# Fitting an antibody to a CsgH-like protein

An exposed phenylalanine juts from a strand of the target, a CsgH-like domain-containing protein from the Rhizobium/Agrobacterium group. The binder facing it is an antibody Fv.

Target: MGGMDMGSPPAISCSVDATRSKSAIRLRGRIVSPVPAFGKYRFEVLKEGRSGNSNVTQSGSFSIPTSDPVFVGESKLDYARGTRVRVQLSGDALGAEFECVFDEVSNGK

Starting binder: VH: QITLKESGPTLVKPTQTLTLTCTVSGFSLTTAHINWIRQPPGKALEWLGVILDDGSTFYNAAFMSRLTITKDNSKNQVVLTMNNMDPVDTATYYCARFGQGDDSTVFEYWGQGTLVTVSS VL: DIQMTQSPSSLSASVGDRVTITCKASQDIWKFVAWYQQKPGKAPKLLIYDASNLHTGVPDRFSGSGYGTDFTFTISSLQPEDIATYFCQQDWSVPFTFGQGTKLEIK

Computed backbone of the complex, before any changes:
């Protein structure tokens, strides 16, 4: 835990964690660091579909105290067939920039 | 009450090593990150580095070759060591802590600062 | 490193005046700007974080706005106790960087 060399940016990885049901999707930003870190994130959600369109952004700080994942941002959306959801998770942790994208059109299954 | 206080020499000769101690009270060093920031007279603040609650350190690249931050959690002390001091390093040195909660990376708590003059 | 360019460098105004100070970041830093007040011989005092959020206990005559690269700090009605230097800070990424400050004086 204190063995990382100082001044080296942490190796940050991110993903968008998606949980689907027949008519809904839950989206969370997921950040992992092998060493403790802190930083900033932006979680931007674009939805297009029959029930309407939206573009909502969440942003803030985060802290990663261990190698366990930290979740930043959350959105629950309708996900009927033909709904498109795009999520961009981006940010910086101790100088290490990260960006990951989720982009999916529901097939109704 | 959260407090931070810097202590150490106020006059250092060029090439000497500066050692400053930040003594904290009202919180545990095991749950907070401590930053060192300096302000040359009449100039902007410069962030030097941070020691995290777990003891990990991250330094401003401009100072990394001569800067070390350490701490002793049981003594509530964080120590700044800066080698090879030069007159341009004359500044008020602060230790500072982020605000409460995981969502803050702005400096809510500051020590009073200590002026270090580097001069022959 | 992200440069924070602040203007003006100094400002004279009368009690009751509206005062505006700007900072420009050298890159997109979204909302991650803080504003500080510093009186001579004292440590900085946090006024505003996340561009527009007033820190606890700060009078509401202070406000901030902006997003991206252009940020504004405002004192709606200047008071005698507001004599100080004011400066911005980006807290998007290390190294944290600061504006050079605006010295505010009362006429």
């Amino acid at each position: 835990m204190g063995g990382m060399d100082m001044g080296s940016p942490p190796a940050i990885s991110c993903s968008v964690d998606a949980t689907r049901s027949k008519s809904a999707i839950r989206l969370r930003g997921r950040i992992v660091s092998p060493v403790p870190a802190f930083g900033k994130y932006r979680f931007e959600v674009l939805k297009e579909g029959r029930s309407g369109n939206s573009n909502v952004t969440q942003s803030g700080s985060f802290s990663i105290p261990t190698s366990d994942p930290v979740f930043v941002g959350e959105s629950k959306l309708d996900y009927a067939r033909g709904t498109r959801v795009r999520v961009q998770l981006s940010g910086d942790a101790l100088g290490a920039e990260f960006e990951c994208v989720f982009d999916e059109v529901s097939n109704g299954k | 009450q959260i407090t931070l206080k810097e202590s150490g020499p106020t006059l250092v000769k060029p090439t000497q090593t500066l050692t400053l101690t930040c003594t904290v009270s009202g919180f545990s060093l095991t749950t907070a990150h401590i930053n060192w920031i300096r302000q040359p007279p009449g100039k902007a603040l410069e962030w030097l580095g941070v020691i995290l609650d777990d003891g990990s350190t991250f330094y401003n690249a401009a100072f990394m070759s001569r800067l070390t931050i350490t701490k002793d959690n049981s003594k509530n002390q964080v120590v700044l060591t800066m080698n090879n001091m030069d007159p341009v390093d004359t500044a008020t040195y602060y230790c500072a802590r982020f605000g409460q909660g995981d969502d803050s990376t702005v400096f809510e708590y500051w020590g009073q600062g200590t002026l270090v003059t580097v001069s022959s | 490193d992200i440069q924070m360019t602040q203007s003006p460098s100094s400002l004279s105004a009368s009690v009751g005046d509206r005062v505006t100070i700007t900072c420009k970041a050298s890159q997109d830093i979204w909302k991650f700007v803080a504003w500080y007040q510093q009186k001579p011989g004292k440590a900085p005092k946090l006024l505003i974080y996340d561009a527009s959020n007033l820190h606890t206990g700060v009078p509401d005559r202070f406000s901030g706005s902006g997003y991206g690269t252009d940020f504004t700090f405002t004192i709606s009605s200047l008071q005698p106790e507001d004599i100080a230097t004011y400066f911005c800070q980006q807290d998007w990424s290390v190294p944290f960087t600061f504006g050079q400050g605006t010295k505010l004086e009362i006429k």

All structures and binding effects here are computed, and none is measured in a laboratory. Binder residues are marked HC (heavy chain) or LC (light chain), and unmarked residues belong to the target. Numbering is sequential along each chain. Each trial alters the template, the best design so far.

## Trial 1: isoleucine in place of HC Tyr59, aspartate in place of LC Trp30, glutamate in place of LC Phe32, isoleucine in place of LC Phe96

Q: LC Trp30 rests against Arg42, LC Phe32 against Lys40 and Gly60, and LC Phe96 against Phe38. HC Tyr59 has no steady partner. Could these changes boost predicted binding?

A: No, they likely reduce it sharply, and the template stays. No reliable complex emerges. Acids near Lys40 and Arg42 may be poor compensation for lost aromatic packing.

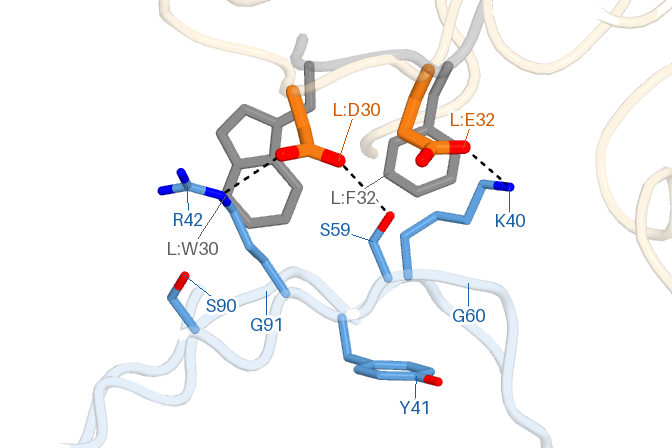
Glutamate in place of LC Phe32 and aspartate in place of LC Trp30 (old side chains gray, new orange), with target Lys40, Arg42 and Gly60 (blue). The close-ups each come from a single predicted structure, whose polar contacts are dashed; the discussion ignores those that don't recur across predictions.

## Trial 2: alanine in place of HC Thr57, tyrosine in place of HC Phe58, threonine in place of HC Val106

Q: Only HC Phe58, in CDR-H2, steadily touches the target, at Leu94. Which way does predicted binding move?

A: Upward, and this becomes the template. HC Tyr58 keeps Leu94 and adds Gly7, which HC Ala57 grazes. HC Thr106 finds no partner, and LC Phe96 loses Phe38. Reaching the target's N-terminal loop may help, though no change is isolated.

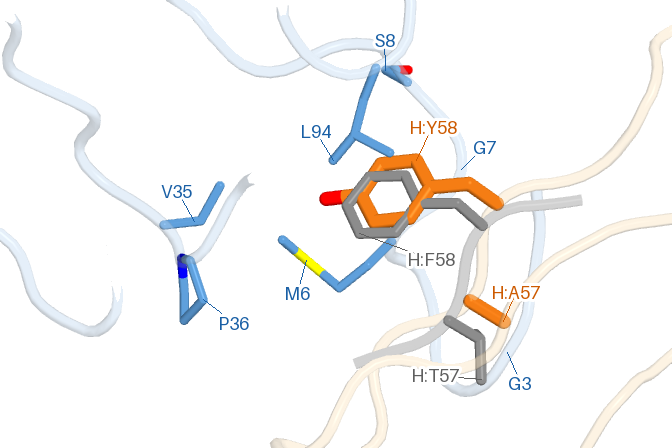
Tyrosine in place of HC Phe58 and alanine in place of HC Thr57, with Gly7 and Leu94.

## Trial 3: serine in place of HC Asp54, arginine in place of HC Tyr58, glutamine in place of HC Tyr59, aspartate in place of LC Ser93

Q: HC Asp54 touches Pro36, HC Tyr58 covers Gly7 and Leu94, HC Tyr59 is unengaged, and LC Ser93 hydrogen-bonds to Asp92. With only these differences, would predicted binding remain the same?

A: No, it would fall steeply, so the template stands. HC Ser54 keeps Pro36, HC Arg58 bonds to the Met6 and Leu94 backbones, and HC Gln59 grazes Met6. LC Asp93 bonds to the Gly95 backbone but sits beside Asp92, plausibly trading serine's hydrogen bond for repulsion.

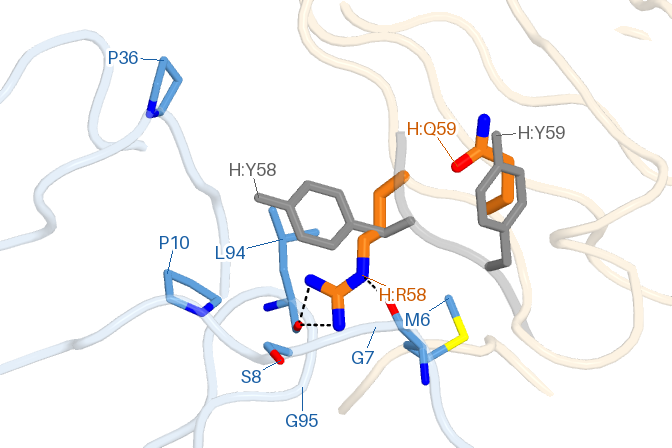
Arginine in place of HC Tyr58 and glutamine in place of HC Tyr59, with Met6 and Leu94.

## Trial 4: aspartate in place of HC Thr31, serine in place of LC Asp91

Q: HC Thr31 has no steady contact, while LC Asp91, in CDR-L3, forms a salt bridge with Lys40. Is modelled binding better or worse afterward?

A: Worse, apparently, and the template stays. HC Asp31 finds no partner, and LC Ser91 only brushes Lys40. The lost charge pair is the likeliest cause.

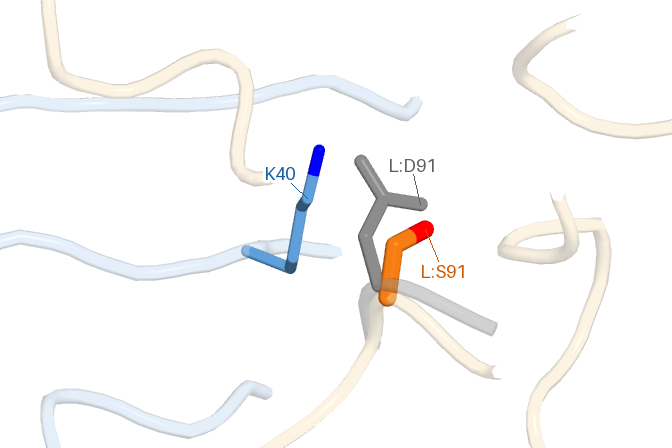
Serine in place of LC Asp91, with Lys40.

## Trial 5: lysine in place of HC Tyr59, proline in place of HC Phe98, alanine in place of LC Lys31, tyrosine in place of LC Asp91

Q: HC Tyr59 is unengaged, HC Phe98 meets Phe38, LC Lys31 hydrogen-bonds to the Ser59 backbone, and LC Asp91 pairs with Lys40. Any predicted binding penalty?

A: Yes, a heavy one, and nothing carries forward. The binder cannot be placed confidently, perhaps because Phe38 and Lys40 each lose a partner.

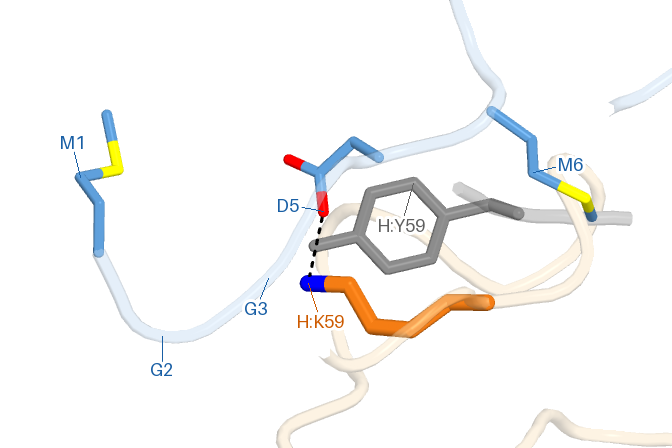
Lysine in place of HC Tyr59, with Asp5 and Met6.

## Trial 6: phenylalanine in place of HC His33, glutamine in place of HC Tyr58, tryptophan in place of HC Phe98, glutamate in place of HC Thr105

Q: HC His33, HC Phe98 and HC Thr105 surround Phe38, the threonine also bonding to Lys40. HC Tyr58 covers Gly7 and Leu94. Should I expect a boost?

A: No, expect a large decline, leaving the template unchanged. No dependable pose results. Three larger side chains may crowd Phe38.

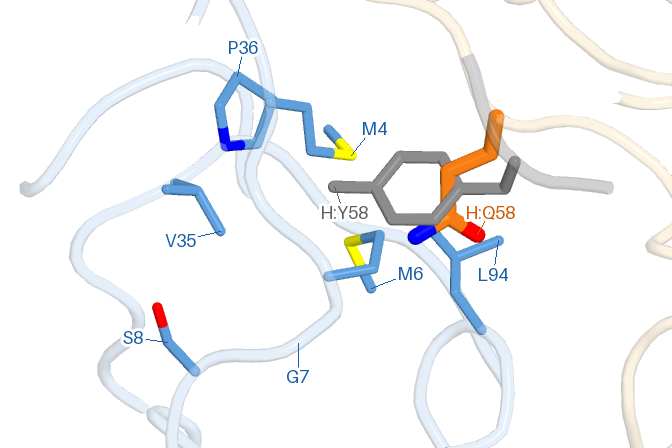
Glutamine in place of HC Tyr58, with Gly7 and Leu94.

## Trial 7: tyrosine in place of LC Lys31, arginine in place of LC Ser93

Q: LC Lys31 hydrogen-bonds to the Ser59 backbone, and LC Ser93 to Asp92. Could this pair strengthen predicted binding?

A: No, it likely weakens it greatly, and the template holds. LC Tyr31 still bonds to Ser59. LC Arg93 lies against Asp92 but forms its salt bridge with Glu97, while LC Trp92 loses Asp92. Small serine may fit better here, though the contacts hardly explain so large a drop.

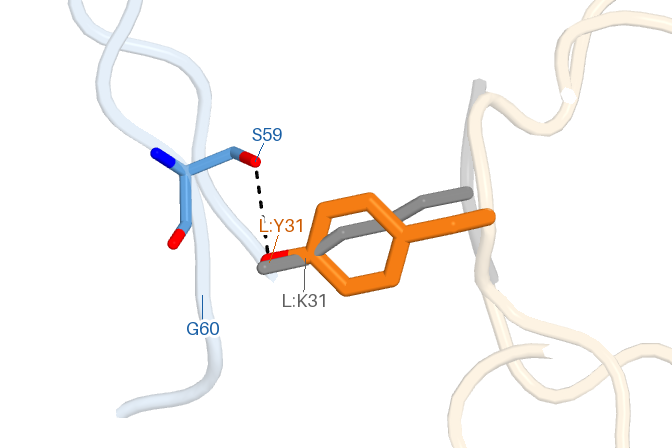
Tyrosine in place of LC Lys31, with Ser59 and Gly60.

## Trial 8: phenylalanine in place of HC Leu52, leucine in place of HC Tyr58, tyrosine in place of LC Ser93

Q: HC Leu52 touches Pro36 and Phe38, HC Tyr58 covers Gly7 and Leu94, and LC Ser93 bonds to Asp92. In which direction does computed binding go?

A: Far downward, and the changes are dropped. Without a trustworthy pose the cause is uncertain, but bulk beside Asp92 and a missing ring over Leu94 are both candidates.

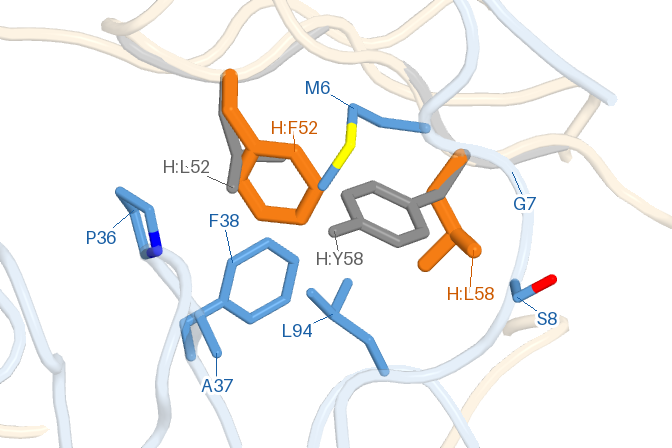
Phenylalanine in place of HC Leu52 and leucine in place of HC Tyr58, overlaid on the template's pose with Pro36, Phe38 and Leu94.

## Trial 9: glutamate in place of LC Phe32, leucine in place of LC Ser93, threonine in place of LC Val94

Q: LC Phe32 spans Lys40, Ser59 and Gly60, LC Ser93 bonds to Asp92, and LC Val94 meets Leu94. All else equal, would predicted binding stay level?

A: No, it would drop sharply, so the template remains. The pose is unresolved. The chemistry seems mismatched, with polar groups at two packing positions and a hydrocarbon replacing a hydrogen-bond donor.

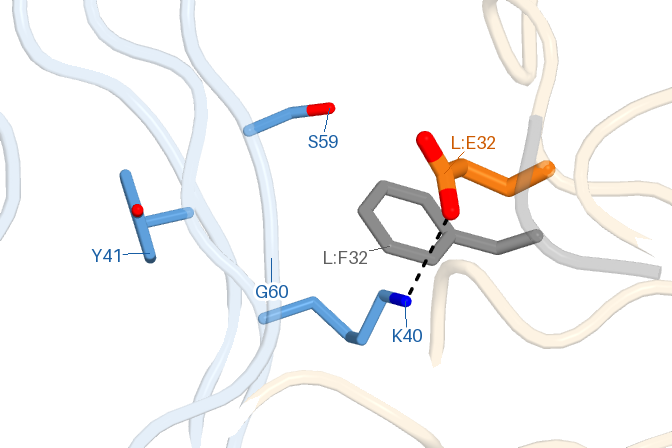
Glutamate in place of LC Phe32, with Lys40, Ser59 and Gly60.

## Trial 10: glutamate in place of HC Asp103, isoleucine in place of LC Phe32

Q: HC Asp103 grazes Ser61, and LC Phe32 spans Lys40, Ser59 and Gly60. Is the variant predicted to bind better or worse?

A: Much worse, with no reliable pose, and the template stays. Branched isoleucine may not lie across these strands as a flat ring does, although the longer acid could share the blame.

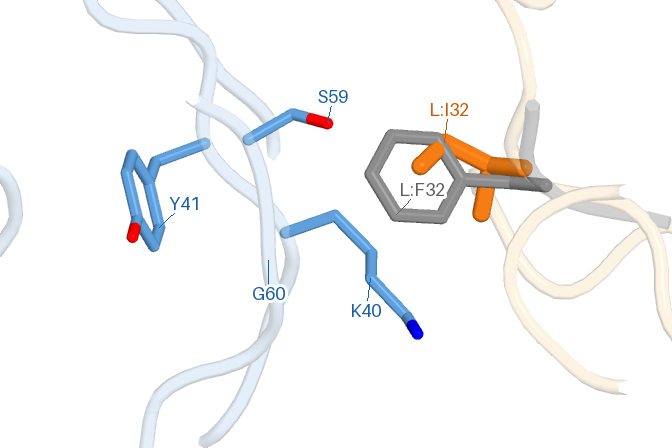
Isoleucine in place of LC Phe32, with Lys40, Ser59 and Gly60.

## Trial 11: phenylalanine in place of HC Leu52, asparagine in place of HC Asp54, proline in place of HC Asp102, phenylalanine in place of LC Trp92

Q: HC Leu52 touches Pro36 and Phe38, HC Asp54 touches Pro36, and HC Asp102 is unengaged. LC Trp92 covers Lys40, Arg42, Gly91 and Asp92. Any penalty in predicted binding?

A: None; it's a bonus, and all four enter the template. HC Phe52 adds Ala37 and Leu94, HC Asn54 keeps Pro36, and LC Phe92 keeps Lys40 and Asp92. In CDR-H3, the HC Pro102 backbone hydrogen-bonds to Ser63, and HC Asp103 settles along Ser61 to Ser63. Broader packing and a better-seated loop may outweigh the losses, which include HC His33 leaving Phe38.

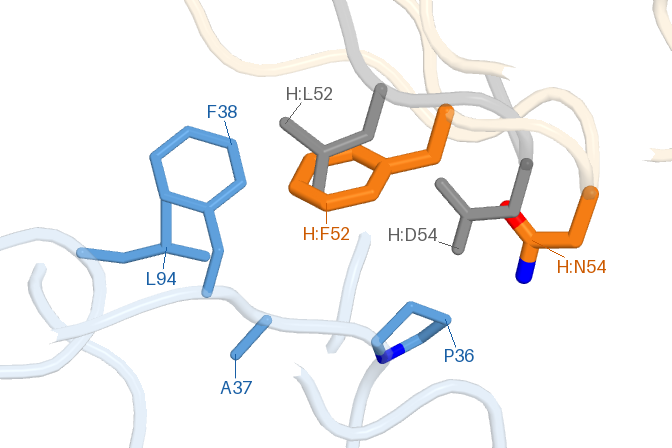
Phenylalanine in place of HC Leu52 and asparagine in place of HC Asp54, with Pro36, Ala37, Phe38 and Leu94.

## Trial 12: asparagine in place of HC Phe52, histidine in place of HC Phe98, tyrosine in place of LC Trp30

Q: Both HC rings meet Phe38, with HC Phe52 also covering Pro36, Ala37 and Leu94. LC Trp30 spans Lys40 to Arg42 and Gly91. Should I expect tighter binding?

A: No, expect a steep decline, and the template stands. No convincing complex forms. Smaller, more polar side chains probably cover these surfaces poorly.

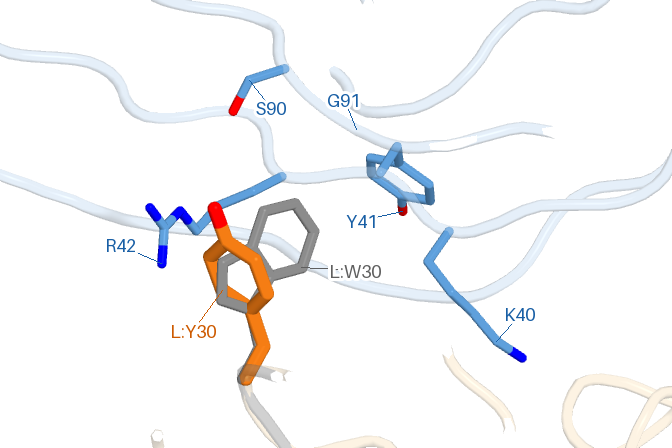
Tyrosine in place of LC Trp30, overlaid on the template's pose with Lys40, Tyr41 and Arg42.

## Trial 13: proline in place of HC Asp53, glutamine in place of LC His55

Q: These residues sit in CDR-H2 and CDR-L2, and neither steadily touches the target. Could changing them boost predicted binding?

A: Yes, it likely does, and both join the template. Neither new residue makes steady contact, but HC His33 regains Phe38, while LC Lys31 loses its bond to the Ser59 backbone. Proline may stiffen CDR-H2, though the contacts offer no clear explanation.

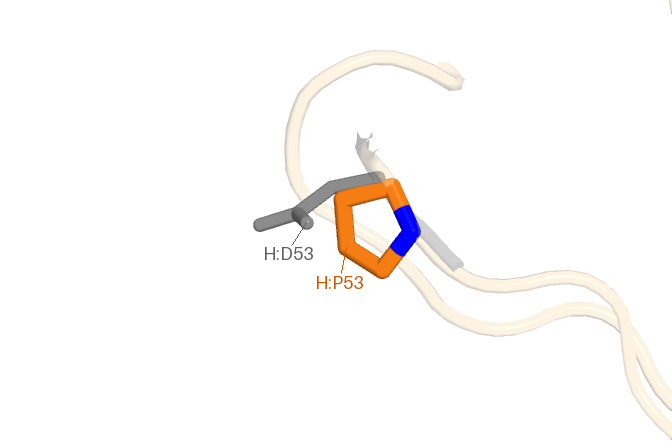
Proline in place of HC Asp53, with no target residue near enough to show.

## Trial 14: leucine in place of HC Phe98, serine in place of LC Phe32

Q: HC Phe98 meets Phe38, and LC Phe32 lies over Lys40 and Gly60. Which way does modelled binding shift?

A: Downward, so the template stays. HC Leu98 still reaches Phe38, but LC Ser32 merely skims Lys40. Lost ring packing probably outweighs the gains, including a salt bridge from LC Asp50 to Lys40.

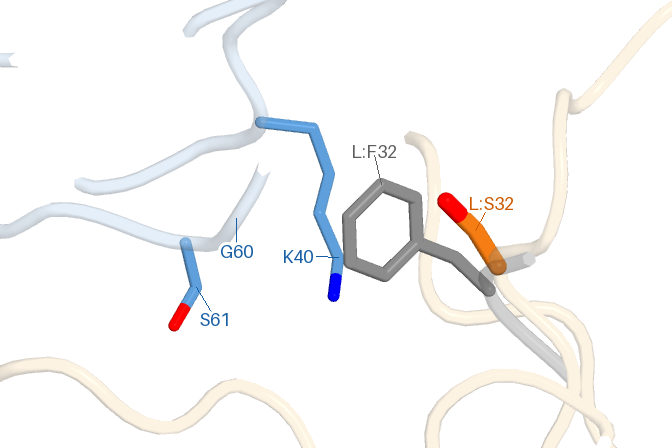
Serine in place of LC Phe32, with Lys40 and Gly60.

## Trial 15: aspartate in place of HC Asn54, leucine in place of HC Phe107

Q: HC Asn54 now only brushes Pro36, and HC Phe107 has no steady partner. If nothing else differs, would predicted binding remain the same?

A: Yes, roughly, and the template is retained. HC Asp54 also brushes Pro36, and HC Leu107 is unengaged, though HC Asp103 loses a hydrogen bond to Ser63. Both changed positions seem peripheral.

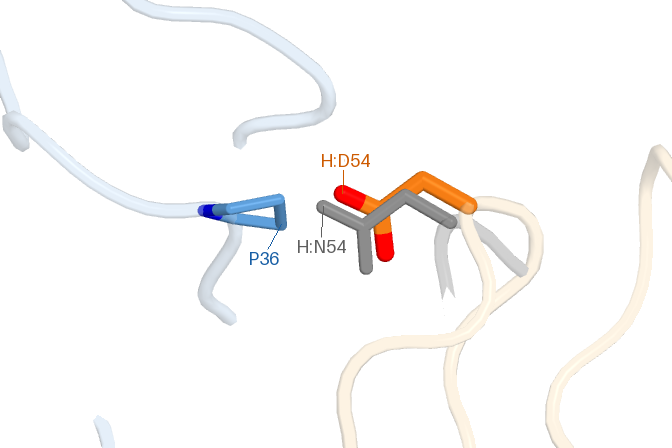
Aspartate in place of HC Asn54, with Pro36.

## Trial 16: isoleucine in place of HC Asn54, glycine in place of HC Ser56, valine in place of HC Ala57, phenylalanine in place of HC Tyr58

Q: HC Asn54 brushes Pro36, HC Ser56 is unengaged, and HC Ala57 grazes Asp5 and Met6. HC Tyr58 touches Met6, Ser8 and Leu94 and bonds to the Ser8 backbone. Is computed binding better or worse?

A: Neither, it should be similar, and the template stays. HC Ile54 presses on Pro36, HC Val57 on Met6, and HC Phe58 on Met4, Gly7, Ser8 and Leu94. HC Gly56 has no partner. Added contact may simply offset the lost hydroxyl's bond.

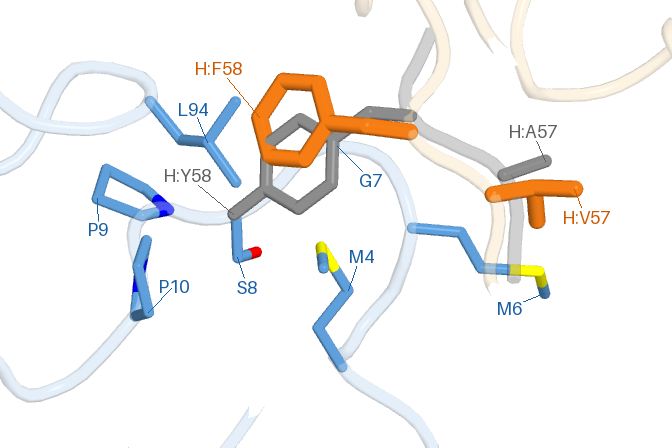
Phenylalanine in place of HC Tyr58 and valine in place of HC Ala57, with Met6, Ser8 and Leu94.

## Trial 17: isoleucine in place of HC His33 and of HC Ser56, tyrosine in place of LC Trp30, glutamate in place of LC Ser93

Q: HC His33 meets Phe38, HC Ser56 is unengaged, LC Trp30 spans Lys40 to Arg42 and Gly91, and LC Ser93 bonds to Asp92. Any predicted penalty?

A: Yes, a severe one, and the template holds. The binder shifts: HC Ile33 meets Pro65, HC Ile56 meets Met4, and both new LC residues lack steady contact. Disturbing several anchors together probably unseats it.

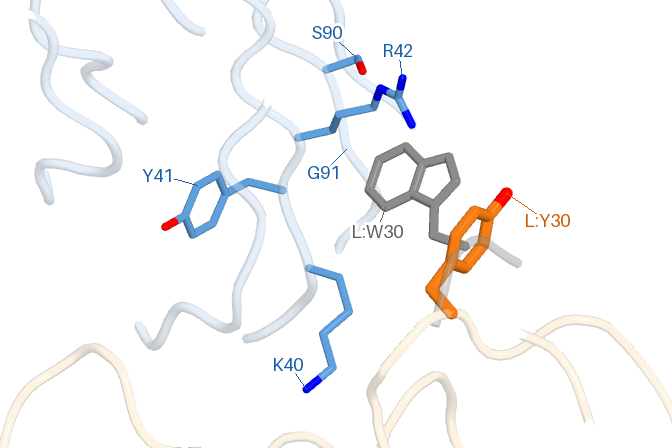
Tyrosine in place of LC Trp30, with Lys40, Arg42 and Gly91.

## What this target wants

The overall best design combines the changes from trials 2, 11 and 13. It is predicted to bind far better than the start, with a confidently modelled interface.

Final binder: VH: QITLKESGPTLVKPTQTLTLTCTVSGFSLTTAHINWIRQPPGKALEWLGVIFPNGSAYYNAAFMSRLTITKDNSKNQVVLTMNNMDPVDTATYYCARFGQGPDSTTFEYWGQGTLVTVSS VL: DIQMTQSPSSLSASVGDRVTITCKASQDIWKFVAWYQQKPGKAPKLLIYDASNLQTGVPDRFSGSGYGTDFTFTISSLQPEDIATYFCQQDFSVPFTFGQGTKLEIK

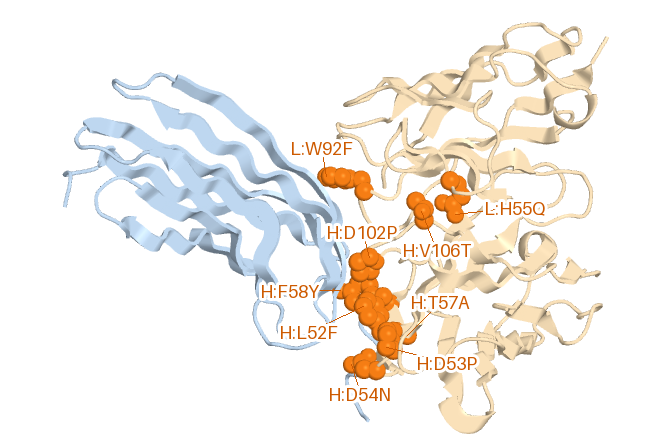
The final complex, with the target pale blue, the binder pale orange and side chains that differ from the start as orange spheres.

The predictions favor a largely aromatic enclosure for Phe38, built from HC His33, HC Val50, HC Phe52, HC Phe98, HC Thr105, LC Val94 and LC Phe96, with a ring at HC position 58 covering Leu94. Around Lys40 they favor the rings of LC Trp30, LC Phe32 and LC Phe92, the charge of LC Asp91 and a hydrogen bond from HC Thr105. Small, polar LC Ser93 suits Asp92, and HC Asp103 lines Ser61 to Ser63. Prolines at HC positions 53 and 102 accompany predicted gains, while HC position 54 appears tolerant.

The predictions disfavor variants that remove the CDR-L1 rings, shrink LC Trp30, break the LC Asp91 salt bridge, enlarge LC Ser93 or rebuild several walls around Phe38 at once. Because every trial combines changes, each single-position preference remains an inference.